The starting design is a minibinder of 64 residues: two helices joined by a short, acidic loop. It is aimed at a YwqH-like family protein from Halobacillus, and the sequence shown may be one domain of that protein. Every structure and every outcome below is computed, not measured, so whether any of these designs really binds is unknown.

Target: MVENEYLIRSLTSDIWSLHNRMQSNMEDISRLEQAKFNILNEQDELAIQKRLVFEPELSPGTWTGKHSTEFLNIRSDIEQAYTNIINGRVESLLERITSEISRLQNVNASLSHSLESKQSQIDSMNNN
Starting design: MKKLIKAFENLGFLKRLKAAVEVLKKQDSDDDEDSKGFKKEIEKAEEEIEELIELLEKYIEAIQ

Modelled complex:
């Protein structure tokens, strides 16, 4: 009698803890999905607009002296950085975000299984 | 003029990209050890985006 009440109280506490962890994970998943969506949108915009860096110069004869060389070096550095970020870093980050979402979903599947098991134990005790 | 307008547009997109990446830091959980590796990847991405922002700002200065 008293032992059953203690066990039911303990299982109920466990279920509450599992539920809170699952809810926290769902909030993390939601924030990751939002960030992924926003990152994809900005990646698309940058890919469309990057022609600024690759567009040919249209002002003939304005590039003279050593300032023209420094300008071309800056432009080359920008072109390389754009490529590295859009095609490398952002793609890697998007893959990691997707993997983290999947990991959290798998953790929640496991927590849900544990919660169901504990609820079944409580139900069995109540039904005799 | 056209290049300057596009440079400012790209600066805006990069700043928004950086902000979107920074949102990922708010996902930080002290209970998850795999999150430490992810947090470092986020910080590295932020640093690279900030470096490109700085390069684009130098480019804008050069064409003004």

Both binder helices lie against helical stretches of the target. On the first helix, L17, V21 and L24 face the target's I39, A35, L93 and I97, while R16 pairs with the target's E42 and F13 rests on E45, L46 and Q49. On the second, F38 sits by the target's R96 and I97, E41 and E48 form salt bridges with R96 and R89, and L52 and Y59 cover I78 and its neighbors. Each variant below is compared with the running best, which at first is this design.

What does F13R+L17Q do to the binder's predicted affinity for the target? F13 packs on the target's E45, L46 and Q49, and L17 on I39 and E42.

Nothing meaningful; predicted affinity holds steady, and the running best stays as it is. R13 forms salt bridges with E42 and E45, and Q17 hydrogen-bonds to the backbone of I39. Probably these polar contacts make up for the greasy ones given up, since this edge of the target is acidic.

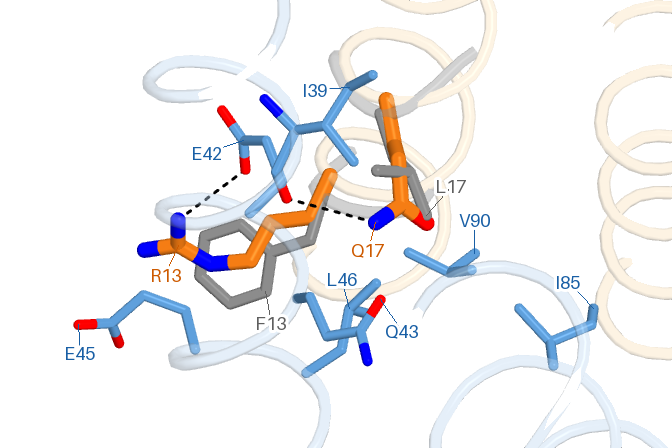
F13R and L17Q near the target's I39, E42 and E45, with old side chains gray, new ones orange and target residues blue. Dashes in these pictures mark polar contacts in a single prediction; the text counts only contacts that most of the models share.

Does A20I+Y59F bring about stronger predicted binding than that of the running best? A20 is a small residue against the target's N38; Y59 packs on F71, I74 and I78.

No, binding is predicted to weaken, and neither swap is kept. The model doesn't settle on a placement for this variant, so there are no new contacts to read. Isoleucine may be too bulky beside N38, but the pair can't be separated.

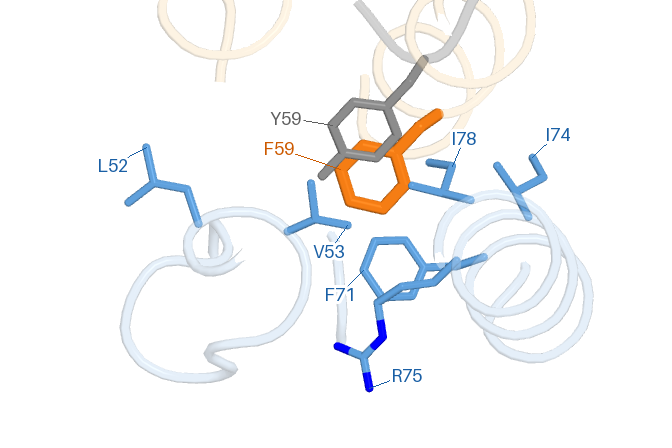
Y59F near the target's F71, I74 and I78.

Is A20L+K44L expected to be affinity-enhancing or affinity-reducing? A20 again sits on the target's N38, and K44 lies along R89 despite their like charges.

Expected to be reducing, so the running best stands. Again the predicted placement is too uncertain to give contacts. Size at position 20 is a possible cause, as leucine is also much larger than alanine, though K44L may share the blame.

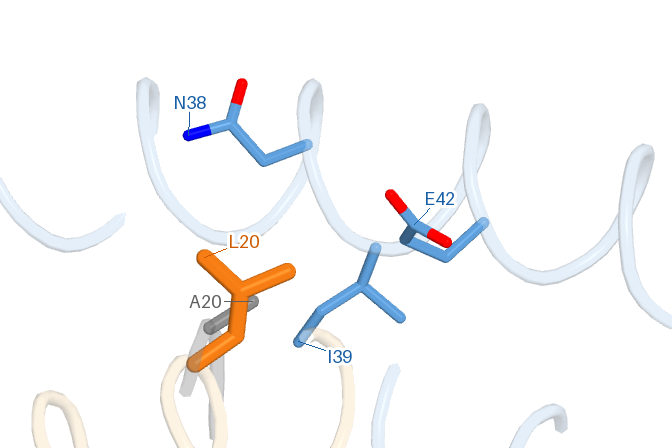
A20L near the target's N38, I39 and E42.

Should I expect F8Q+A62M to leave binding to the target intact, or change it? F8 has no steady contact with the target, and A62, near the end of the second helix, only grazes F71.

Change it, for the better, and by a large predicted margin. Both swaps are carried forward. M62 now packs on F71 and I74, while Q8 still touches nothing steadily. The longer, greasy methionine likely helps by covering more of that patch, but no variant tests it apart from F8Q.

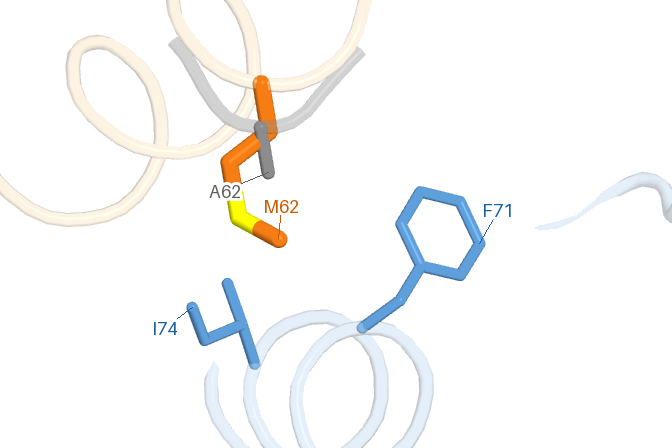
A62M near the target's F71 and I74.

Is predicted binding to the target diminished in the D32S variant? D32 is in the loop and has no steady contact with the target.

No; it is enhanced, and S32 joins the running best. The new serine makes no steady contact either, so the contacts don't explain the gain. One possibility is that removing a negative charge eases repulsion within a very acidic loop.

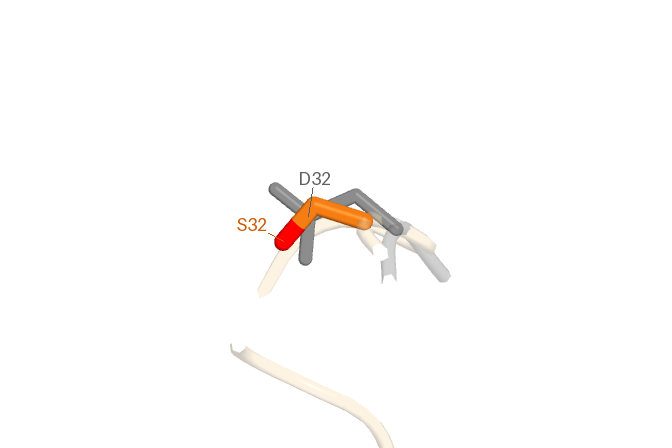
D32S in the binder's loop, with no target residue close enough to be drawn.

What does L17V+K44R do to the binder's predicted affinity for the target? L17 packs on the target's I39 and E42, and K44 on R89.

Lowers it, by a large margin, so both swaps are dropped. V17 keeps E42 but loses I39, and R44 has no steady contact at all. The shorter valine probably fills the space by I39 less well. How much each swap costs is unknown.

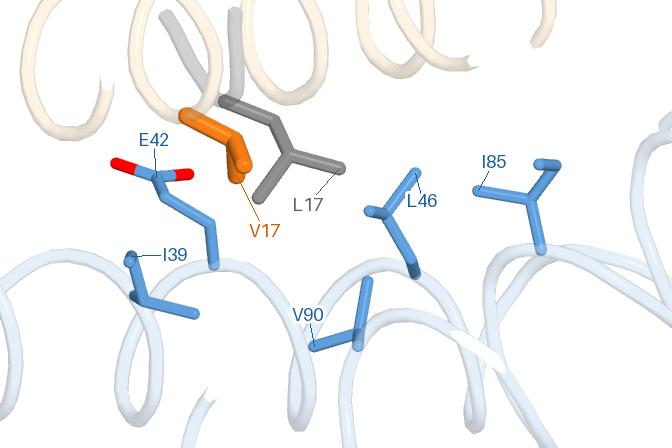
L17V near the target's I39, E42 and L46.

Does L24D+Q27V bring about stronger predicted binding than that of the running best? L24 packs on the target's A35 and I97; Q27 hydrogen-bonds to the target's D28 and also packs on L32.

No, binding is predicted to weaken greatly, and the running best is kept. D24 touches only L32, while V27 keeps its packing on D28 and L32 without the hydrogen bond. A charged aspartate is likely a poor fit for a greasy pocket, though Q27V came with it.

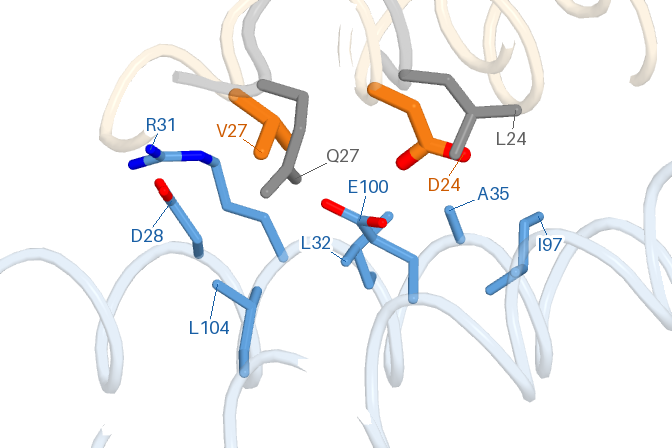
L24D and Q27V near the target's D28, L32, A35 and I97.

Is E9Q+R16K expected to be affinity-enhancing or affinity-reducing? E9 only brushes the target's Q49, whereas R16 packs on E42 and forms a salt bridge with it.

Expected to be neither, and the running best is unchanged. Q9 still brushes Q49. K16 still packs on E42, but the salt bridge is gone. Lysine keeps the positive charge that suits E42, which may be why so little changes.

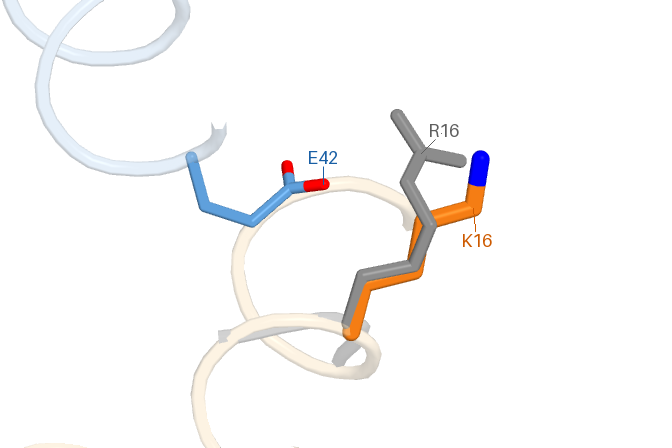
R16K near the target's E42.

Should I expect A20V+V23T to leave binding to the target intact, or change it? A20 packs on the target's N38, and V23 on R31 and A35.

Change it, for the worse, and the predicted loss is large. The running best stays. V20 actually gains contact with A35 and I39, while T23 loses R31 and only skims A35. More contact at position 20 doesn't bring better predicted binding here; crowding is one possible reason, and the more polar threonine may also hurt.

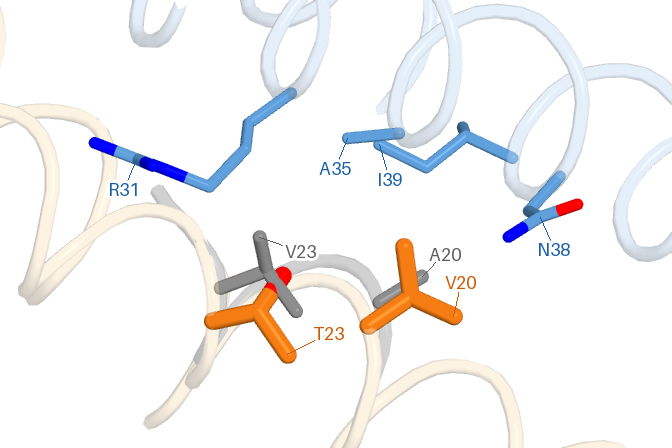
A20V and V23T near the target's R31, A35, N38 and I39.

Is predicted binding to the target diminished in the D34W variant? D34, at the start of the second helix, forms a salt bridge with the target's R96, and its backbone hydrogen-bonds to the same residue.

No, it is undiminished, but it is no stronger either, so D34 stays. W34 gives up both bonds and packs on R96 and E100 instead. The large aromatic surface seems to repay what the lost charge had offered.

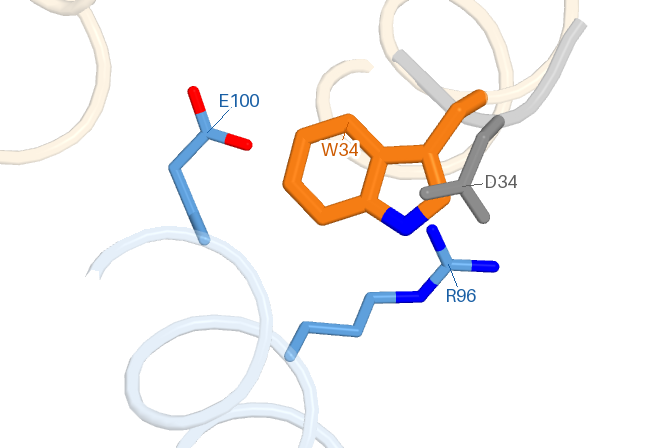
D34W near the target's R96 and E100.

What does F13V+L52E do to the binder's predicted affinity for the target? F13 packs on the target's E45, L46 and Q49; L52 sits mid-helix against I78, A81, Y82 and I85.

Lowers it, and neither swap is kept. V13 trades Q49 for E42, and E52 touches the same four residues as the leucine did. The number of contacts therefore isn't the issue at 52. A negative charge among mostly greasy neighbors is the likelier trouble, with F13V's share unknown.

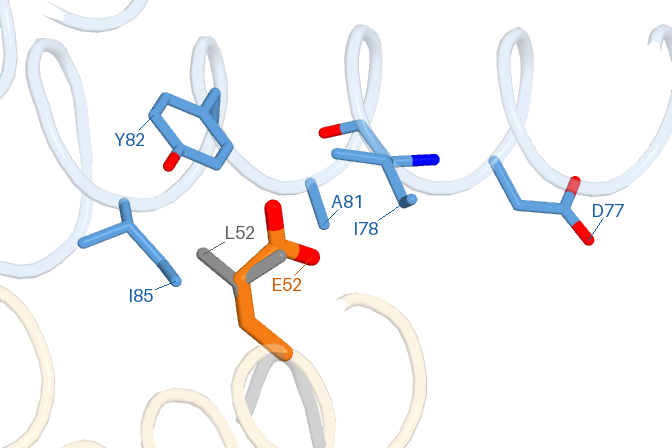
L52E near the target's I78, A81, Y82 and I85.

Does L17V+F38L bring about stronger predicted binding than that of the running best? L17 packs on the target's I39 and E42, and F38 on R96, I97 and E100.

No, binding is predicted to weaken, and the running best holds. V17 again loses I39. L38 touches the same three residues as F38, but leucine is smaller and lacks the aromatic ring, which may matter beside R96. The two swaps can't be told apart.

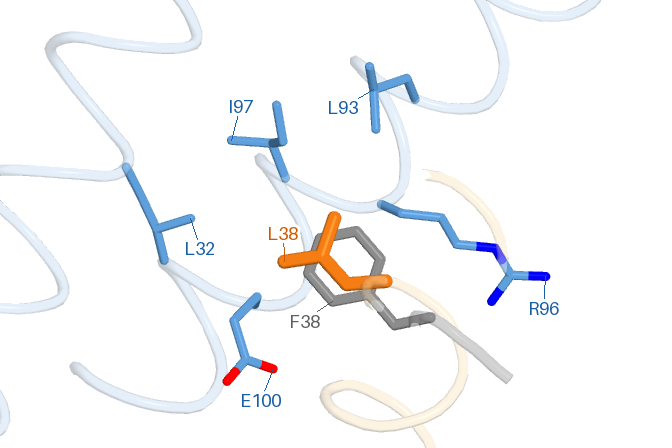
F38L near the target's L32, R96, I97 and E100.

Is F13Q+L52Y expected to be affinity-enhancing or affinity-reducing? F13 still packs on the target's E45, L46 and Q49, and L52 on I78, A81, Y82 and I85.

Expected to be enhancing, so both swaps enter the running best. Q13 keeps E45 and L46. Y52 holds all four of the leucine's neighbors and adds I86. Tyrosine's larger, uncharged aromatic side chain likely covers more of this patch, though Q13 may contribute too.

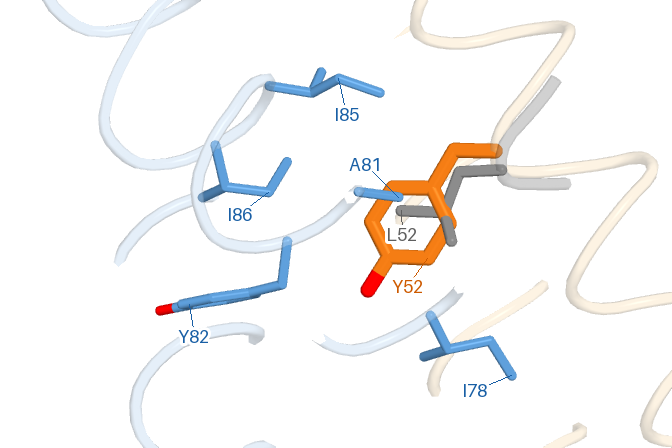
L52Y near the target's I78, Y82, I85 and I86.

Should I expect D28N+F38H to leave binding to the target intact, or change it? The binder's D28, in the loop, barely reaches the target's S24 and D28. F38 packs on L32, L93, R96, I97 and E100.

Change it, for the worse, and by a large predicted margin. Both swaps are dropped. The model finds no placement it trusts, so new contacts can't be described. Histidine is smaller and more polar than phenylalanine, a likely handicap in a mostly greasy pocket.

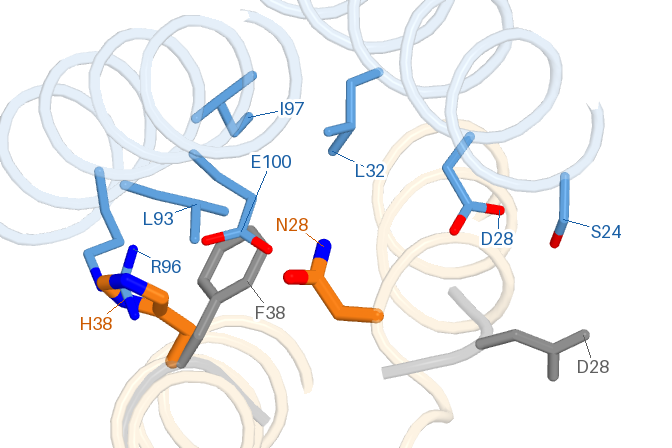
F38H and D28N laid onto the earlier design's pose, near the target's D28, L32, R96 and I97.

Is predicted binding to the target diminished in the K58M+M62D variant? K58 only brushes the target's I74, while M62 packs on E70, F71 and I74.

Yes, greatly diminished, and the running best keeps K58 and M62. M58 still only brushes I74. D62 loses the packing and sits close to E70, also negative; its backbone does bond with that of K66. Lost greasy contact and like charges probably both count against D62.

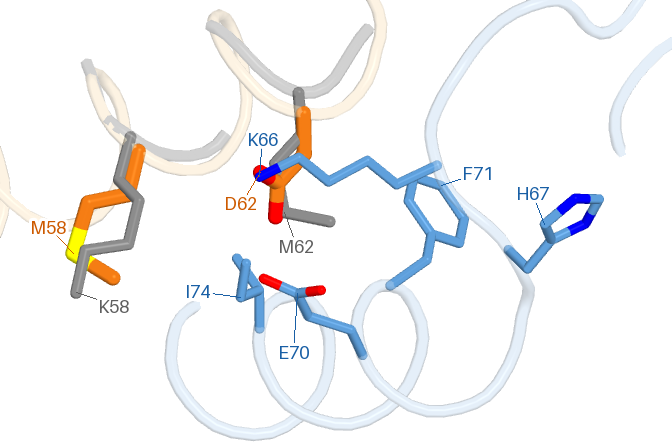
M62D and K58M near the target's K66, E70, F71 and I74.

What does R16K+D28N do to the binder's predicted affinity for the target? R16 packs on the target's E42 and pairs with it, and the binder's D28 lies near the target's own D28.

Raises it, and both swaps are carried forward. K16 now just grazes E42, but Q13 gains a hydrogen bond to that residue. N28 skims L32. Removing one of two nearby negative charges may help, though the credit can't be divided.

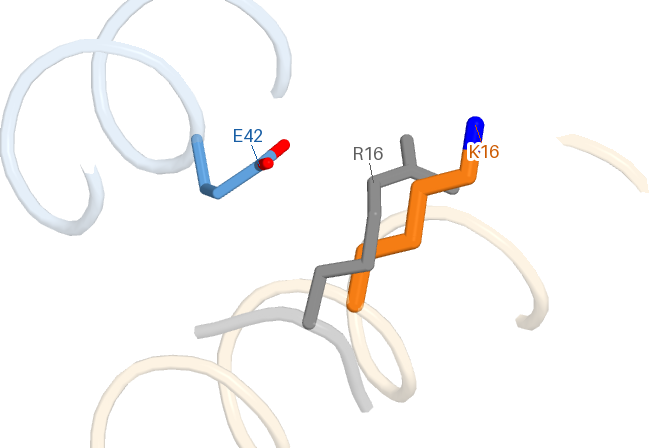
R16K near the target's E42.

Does K3E+E47K bring about stronger predicted binding than that of the running best? Neither K3 nor E47 has a steady contact with the target.

No; predicted binding matches the reference, and the running best is left alone. E3 and K47 touch nothing steadily either. With both positions off the interface, a small effect is unsurprising, even though E41 loses its salt bridge with R96.

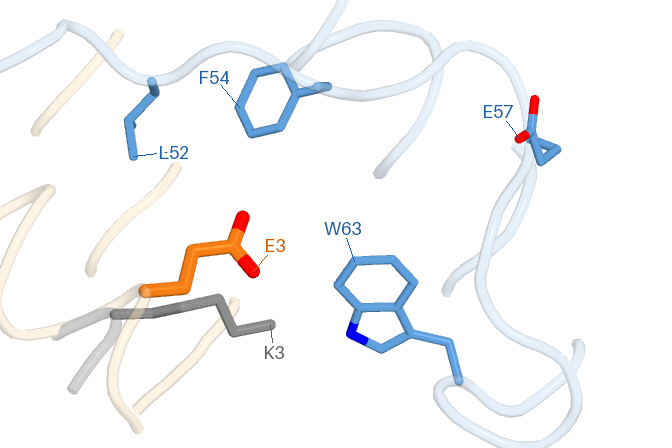
K3E near the target's L52, E57 and W63.

The overall best is thus the design carrying F8Q, F13Q, R16K, D28N, D32S, L52Y and A62M, predicted to bind far better than the start.

Final design: MKKLIKAQENLGQLKKLKAAVEVLKKQNSDDSEDSKGFKKEIEKAEEEIEEYIELLEKYIEMIQ

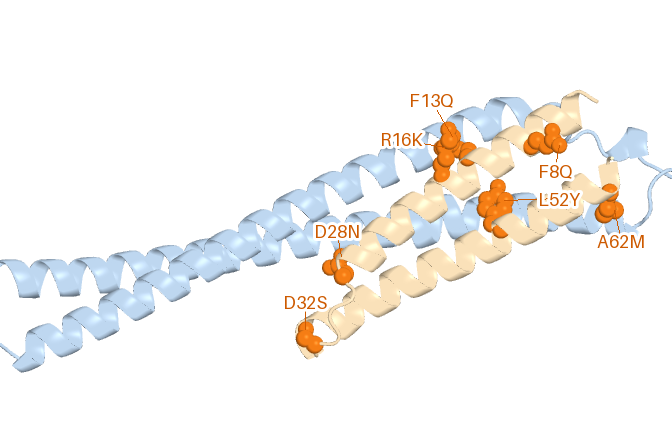
The whole final complex, target pale blue and binder pale orange, with side chains that differ from the start as orange spheres.

What, then, does this target want from a binder? The predictions favor greasy side chains along the center of both helices. L17, V21 and L24 face I39, A35, L93 and I97; F38 covers L32 and I97; Y52, Y59 and M62 cover the stretch from I85 to F71. Large aromatics look best at 38 and 52, and a long, greasy residue at 62. Acids at 24, 52 and 62 all appear in weaker variants, each alongside another swap.

Position 20 seems to want to stay small: isoleucine, leucine and valine all come with losses, though never alone. Valine at 17 appears in two losing pairs, while glutamine there is tolerated in one even pair. Around E42 and E45, polar or positive residues suit 13 and 16. K44 is best left alone, as both replacements sit in losing pairs. E41 and E48 face R96 and R89 with fitting charge, though neither was varied. In the loop, fewer negative charges look favorable; only D32S shows this by itself.